The starting design is a nanobody that sits against a largely helical patch of BMA-CEH-33, isoform a, from Rhabditida. Every structure and binding outcome described here comes from computation, not from experiment.

Target sequence: MEQQYQLSIQPESTFDSDQVACVCEVLHQSGDIDRLAEFIWAIPNREDLRRNESVLKAQAFICFHRQNFKELYRILETNQFSPENHAELQDLWLKAHYSEVIINLS

Starting design: QVQLVESGGGLVQAGGSLRLSCAASGSISSIKQEGWYRQAPGKQRELVAAILFGILEAYADSVKGRFTLSRDNAKNTVYLQMNSLKPEDTAVYYCNVESGGSYWGQGTQVTVSS

Here is the predicted structure of the unmutated complex.
């Protein structure tokens, strides 16, 4: 009932790899981790999307926020990322290690 | 070439409302993203709201439920309805369009007094 100025919904399953990357980056910027996870859940199980760097990076950030550090390390260690992502992902890796140490000391 | 002109900013008391407009001129093809970012003094520019590929809306967590995007295709204008404004919404608001290039408006000041 309280819907004003909403656009028509199109199925996300029609997005190509570049579009998926764009959505992942913008949803990450929004800070809405649950919405980002929901979007990734909804994308098709296609190899070009599964290997998408922005999807993998988003999955790593989701893992961090949900304290799933083992899966975070797996994602970062078993995939190749472009140099422009290296600093951000190294920082994420470091934060994950510090968070895990803090949790284990408590 | 695309020019973006924001309007609708100003001073408003907490709890109030403002409606920002972003009129686009020029030829735009293959719009990937259109929406709003903001930058408060001493802070990095952050996403407020965007429409992706004309169908997917994204909102910053801090504004969800209070801000609403809309578009008037005939006027080639994007709007941001801002309700229940808080002092922390105080910032310069920038209209942004991503297509074949990255286009930004000049910014409009929004100040929310307590």
């Amino acid at each position: 009932m309280e819907q004003q100025y909403q656009l028509s919904i199109q199925p996300e399953s029609t997005f190509d790899s570049d579009q998926v990357a764009c959505v992942c980056e913008v949803l990450h910027q929004s800070g809405d981790i649950d919405r980002l996870a929901e979007f990734i859940w909804a994308i098709p199980n296609r190899e070009d999307l599964r290997r998408n760097e922005s999807v993998l990076k988003a999955q790593a950030f989701i893992c961090f926020h949900r304290q799933n550090f083992k899966e975070l390390y797996r994602i970062l260690e078993t995939n190749q990322f472009s140099p422009e992502n290296h600093a951000e992902l190294q920082d994420l890796w470091l934060k994950a290690h510090y968070s895990e140490v803090i949790i284990n000391l408590s | 070439q695309v020019q973006l002109v924001e309007s609708g900013g100003g001073l408003v008391q907490a709890g109030g409302s403002l409606r920002l407009s972003c009129a686009a001129s020029g030829s735009i093809s293959s719009i990937k993203q259109e929406g709003w970012y903001r930058q408060a003094p001493g802070k990095q520019r952050e996403l407020v709201a965007a429409i992706l590929f004309g169908i997917l809306e994204a909102y910053a967590d801090s504004v969800k439920g209070r801000f609403t995007l809309s578009r008037d295709n005939a006027k080639n204008t994007v709007y941001l309805q801002m309700n229940s404004l808080k002092p922390e919404d105080t910032a310069v608001y920038y209209c942004n369009v991503e297509s074949g290039g990255s286009y930004w408006g000049q910014g409009t000041q929004v100040t929310v007094s307590s």

Residues are numbered sequentially along each chain, not by an antibody scheme. The binder's CDR2 supplies the nonpolar contacts: its L52, F53, I55 and L56 together cover target F15, Q19, C22, V23, V26 and F39, while its E57 makes a backbone hydrogen bond to target R35. In the framework, Y37 hydrogen-bonds to target Q29, and L47 rests on target Q29 and S30. Binder D61 shares a backbone hydrogen bond with target S30 and lies near the like charge of target D32, which forms a salt bridge with binder K64.

Each variant is made from and compared with the reference, the best design so far, which is initially the starting design.

## Variant 1

The replacements are Q to N at position 33, in CDR1, and L to I at position 56, in CDR2. Q33 grazes target C22 and V26, and L56 lies against target V23 and F39. Predicted affinity is far lower. No reliable pose emerges, so the effects of the shorter amide and the shifted branch cannot be separated.

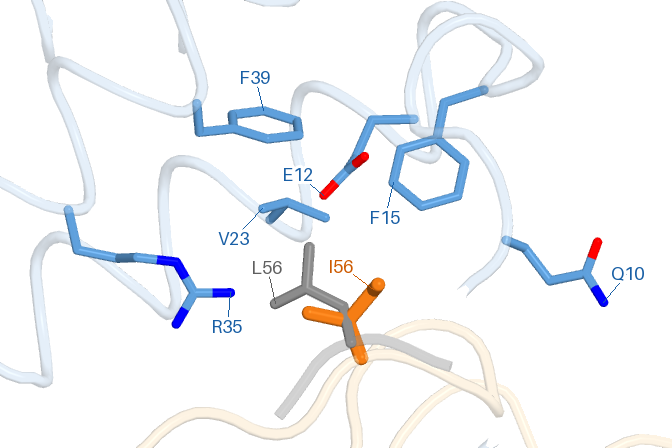
L to I at position 56 near target F15, V23 and F39, with the old side chain gray, the new one orange and target residues blue. The close-ups each come from a single predicted structure, whose polar contacts are dashed; the description keeps to bonds found in a majority of the models.

## Variant 2

Q to R at position 33 alters only the residue that brushes target C22 and V26. The variant comes out far behind in the prediction and cannot be placed with confidence. A long, charged side chain probably fits poorly beside these nonpolar residues.

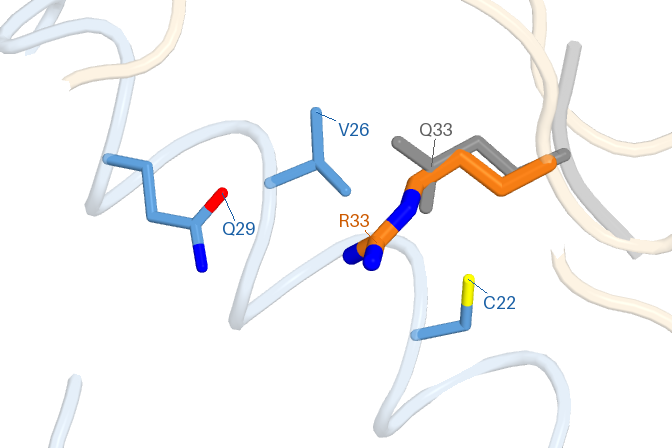
Q to R at position 33, with target C22, V26 and Q29.

## Variant 3

In CDR2, A to N at position 58 replaces a methyl group in light contact with target V26 and L27. Predicted affinity is much lower, and the binding mode is uncertain. The amide may lose its water here without finding a hydrogen-bond partner.

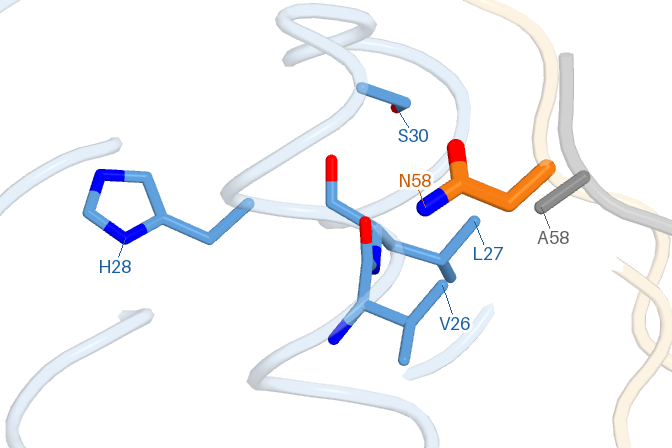
A to N at position 58, with target V26, L27 and S30.

## Variant 4

This variant combines L to I at position 52 with F to R at position 53. L52 rests on target V23 and V26, and F53 on target Q19, C22 and V23. The pair falls far behind in the prediction, with no dependable pose. Either the new charge or the altered branching could disrupt the nonpolar packing.

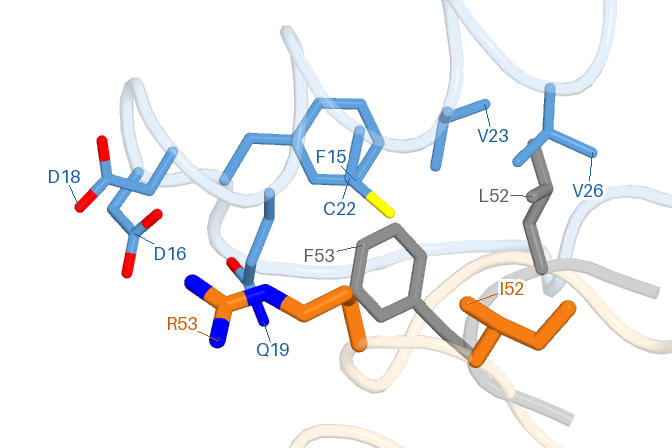
L to I at position 52 and F to R at position 53, with target Q19, C22, V23 and V26.

## Variant 5

I to S at position 55 replaces a CDR2 side chain that leans on target F15. Predicted affinity is higher, and this variant becomes the reference. S55 makes no persistent contact with the target, so the contacts do not explain the gain. A small polar residue may simply suit this part of the loop better.

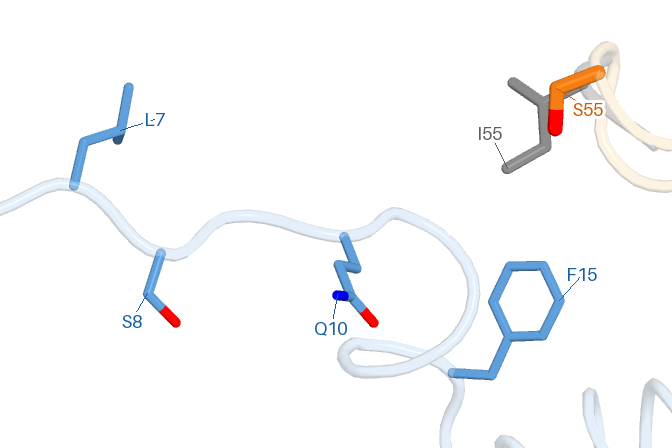
I to S at position 55, with target L7, S8, Q10 and F15.

## Variant 6

L to M at position 56 accompanies Y to D at position 59, both in CDR2. L56 contacts target V23 and F39, while Y59 only skims target S30. Against the new reference, predicted affinity is far lower.

M56 keeps target V23 but trades F39 for F15, and D59 still skims target S30. Elsewhere, binder S70 meets target E2, and binder K64 approaches the like charge of target R35. That repulsion and the lost F39 contact may both contribute.

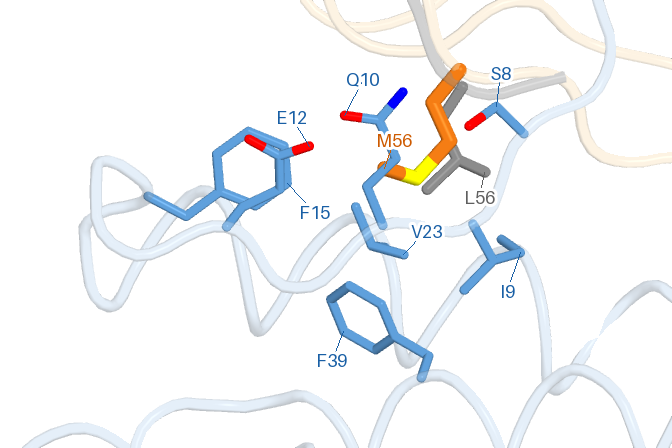
L to M at position 56, with target F15, V23 and F39.

## Variant 7

The replacements are L to S at position 52 and Y to S at position 59. L52 covers target V23 and V26, and Y59 just reaches target S30. The prediction puts this variant far behind and leaves its pose unresolved. Loss of nonpolar surface is a plausible cause, though neither replacement is isolated.

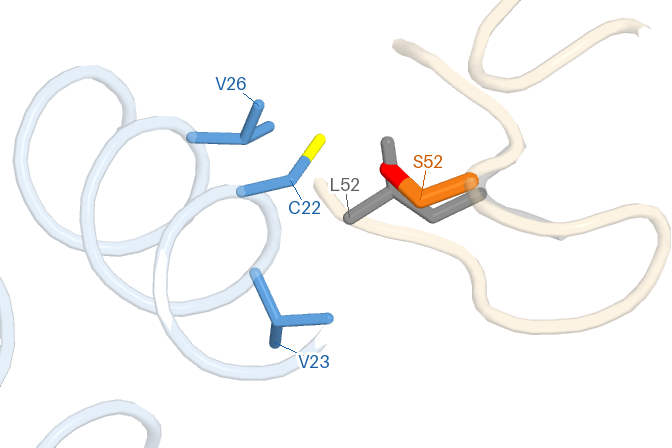
L to S at position 52, with target C22, V23 and V26.

## Variant 8

L to E at position 52 changes only the leucine lying on target V23 and V26. Predicted affinity is much lower, and no credible complex forms in the model. The valines offer a carboxylate no partner, so burying it is probably costly.

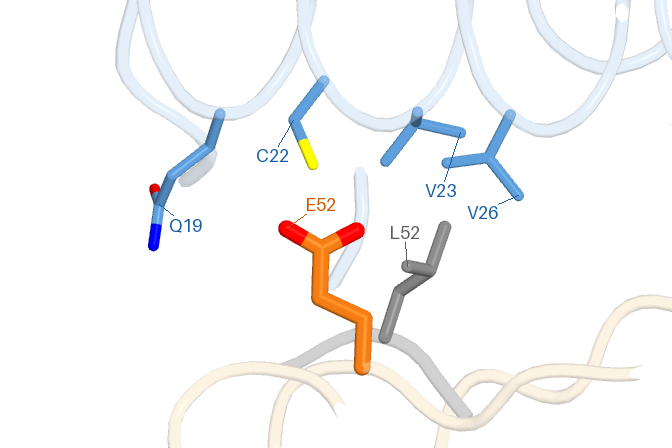
L to E at position 52, with target Q19, C22, V23 and V26.

## Variant 9

A to P at position 50 is paired with Y to L at position 59. These CDR2 residues make marginal contact with target V26 and S30, respectively. The variant comes out far behind in the prediction, without a trustworthy pose. Proline may distort the backbone, or the tyrosine may matter more than its contact suggests.

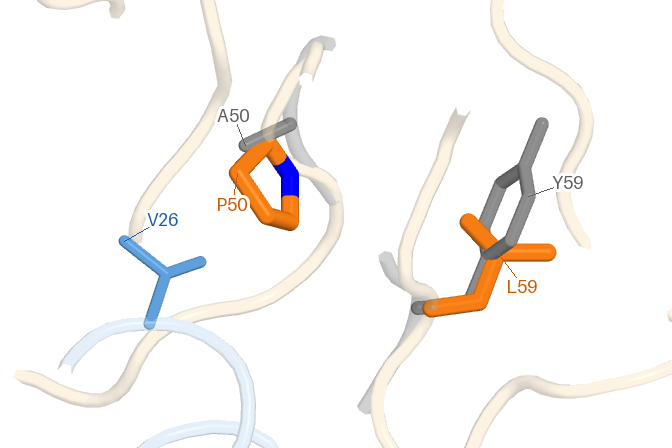
A to P at position 50 and Y to L at position 59, with target V26.

## Variant 10

E to D at position 57 shortens the residue that makes a backbone hydrogen bond to target R35. Predicted affinity is essentially unchanged, and the reference keeps E57. D57 retains the hydrogen bond and adds a salt bridge to the same arginine. The bridge may bring little because water competes for both charges.

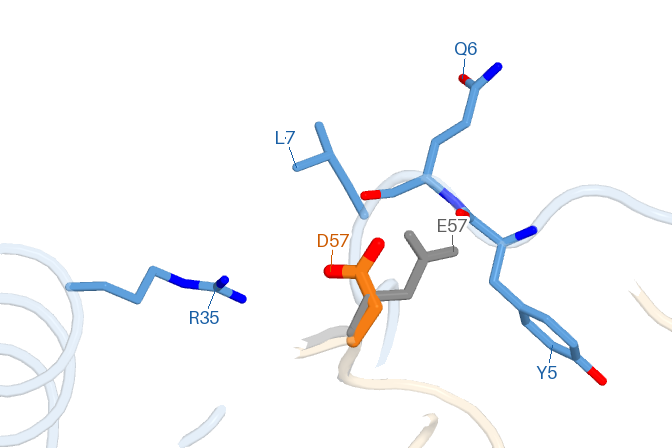
E to D at position 57, with target Y5, Q6, L7 and R35.

## Variant 11

Here F to V at position 53 comes with L to F at position 56. F53 lies across target Q19, C22 and V23, and L56 against target V23 and F39. Predicted affinity is far lower, and the binder's placement is uncertain. Valine may leave a gap where the ring sat, but this pair alone cannot assign the loss.

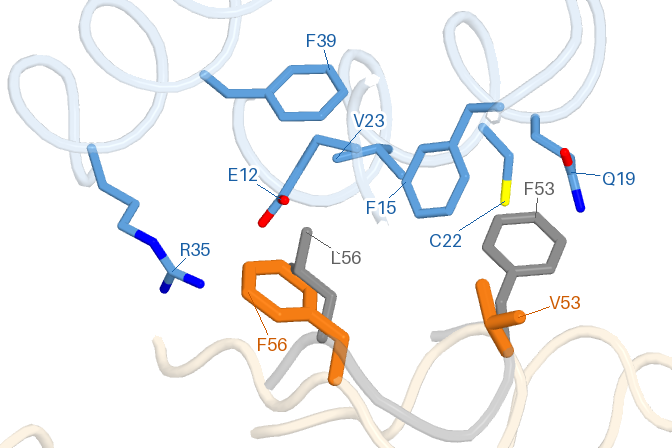
F to V at position 53 and L to F at position 56, with target Q19, C22, V23 and F39.

## Variant 12

F to T at position 53 exchanges the ring on target Q19, C22 and V23 for a small polar side chain. This variant lands far behind in the prediction and yields no reliable pose. Threonine probably cannot cover the same stretch of helix.

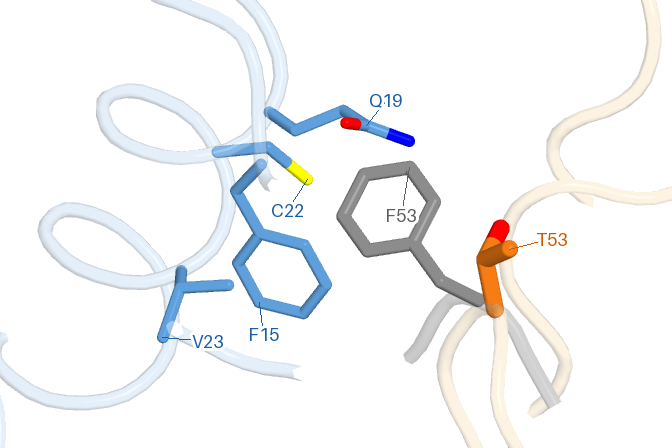
F to T at position 53, with target F15, Q19, C22 and V23.

## Variant 13

A to F at position 50 enlarges a residue that only grazes target V26. The result is a much lower predicted affinity, with no settled binding mode. The space around the alanine is probably too tight for a ring.

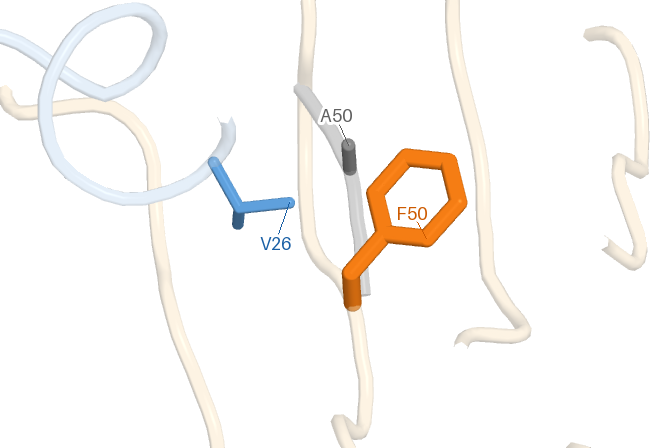
A to F at position 50, with target V26.

## Variant 14

L to F at position 56 is now combined with A to V at position 58. L56 sits on target V23 and F39, while A58 lightly touches target V26, L27 and R35. The variant comes out ahead in the prediction and becomes the reference, carrying both replacements along with S55.

F56 keeps target V23 and F39 and extends to E12, F15, L27 and R35. V58 settles against target V26 and L27. The larger nonpolar side chains probably fill the interface more completely, although neither can be credited alone. Since F56 is accommodated here, V53 becomes the likelier cause of the loss in variant 11.

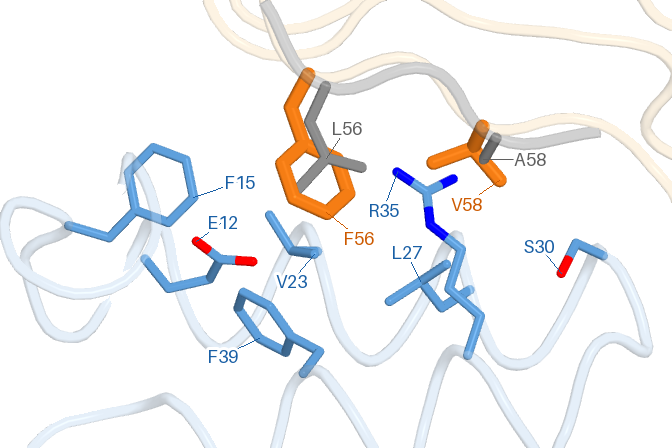
L to F at position 56 and A to V at position 58, with target E12, F15, V23, L27, R35 and F39.

## Variant 15

F to D at position 53 replaces a ring that now contacts target F15 as well as Q19, C22 and V23. Predicted affinity is far lower, and the pose is undetermined. Aspartate likely gives up the ring's packing while bringing charge to a mostly nonpolar surface.

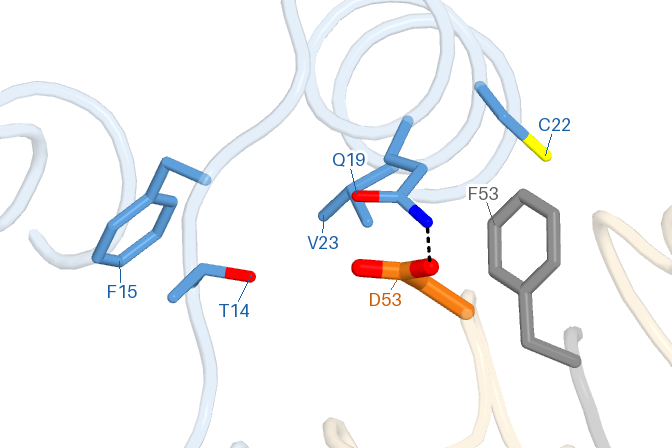
F to D at position 53, with target F15, Q19, C22 and V23.

## Variant 16

The replacements are E to D at position 57 and V to I at position 58. E57 has its backbone hydrogen bond to target R35, and V58 rests on target V26 and L27. The variant comes out behind in the prediction.

Both new residues keep those contacts, but the pose shifts. Binder L47 gains target V26, while binder F53 loses target F15 and binder F56 loses target L27. D57 alone is neutral on an earlier reference, which suggests that the extra bulk of I58 displaces the rings.

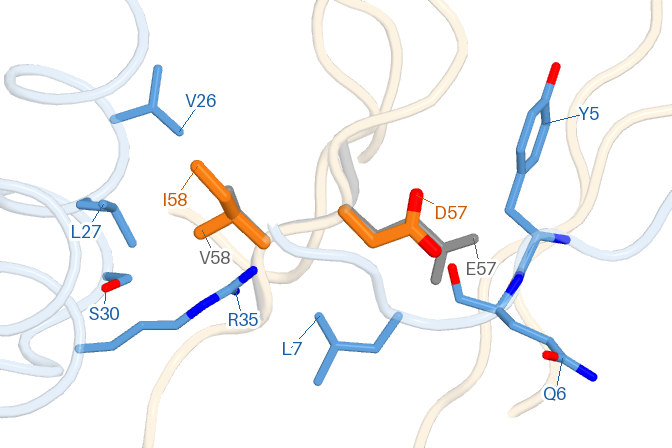
E to D at position 57 and V to I at position 58, with target V26, L27, S30 and R35.

## Variant 17

V to L at position 58 lengthens the side chain lying against target V26 and L27. Predicted affinity is much lower, with no convincing pose. Leucine is also nonpolar, so its greater reach and different branching are the likely problem.

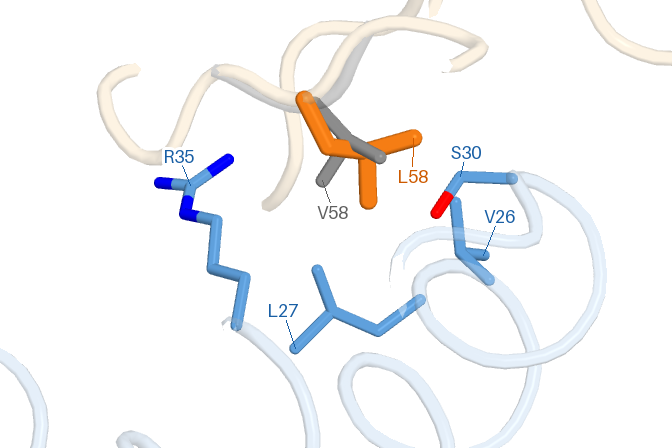
V to L at position 58, with target V26, L27, S30 and R35.

## Final design

Variant 14 is the best overall, carrying I to S at position 55, L to F at position 56 and A to V at position 58. Its predicted affinity is far higher than that of the starting design, and its interface is modelled with moderate confidence.

Final sequence: QVQLVESGGGLVQAGGSLRLSCAASGSISSIKQEGWYRQAPGKQRELVAAILFGSFEVYADSVKGRFTLSRDNAKNTVYLQMNSLKPEDTAVYYCNVESGGSYWGQGTQVTVSS

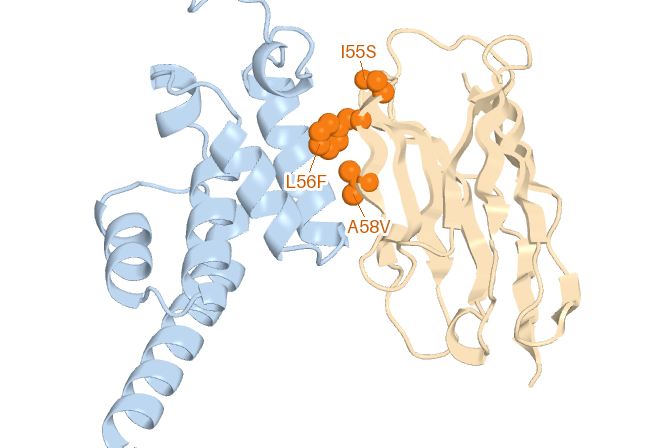
The whole final complex, with the target pale blue, the binder pale orange and the side chains that differ from the start as orange spheres.

## What the target wants from a binder

The predictions favor a closely fitted nonpolar CDR2 surface over target F15, C22, V23, V26, L27 and F39. On the binder, this means leucine at position 52, phenylalanine at 53, and phenylalanine at 56 paired with valine at 58. Position 50 does better with alanine than with a ring, and position 55 with serine than with isoleucine. Around this core, binder Y37, L47, E57, D61 and K64 keep their contacts with target Q29, S30, D32 and R35, although the framework positions are untested.

The predictions disfavor charged or small polar side chains at binder positions 52 and 53, arginine at 33, and asparagine or side chains longer than valine at 58. Every variant that replaces binder Y59 also falls far behind, though always alongside another replacement. Lightly contacting positions therefore need as much care in size and polarity as the core.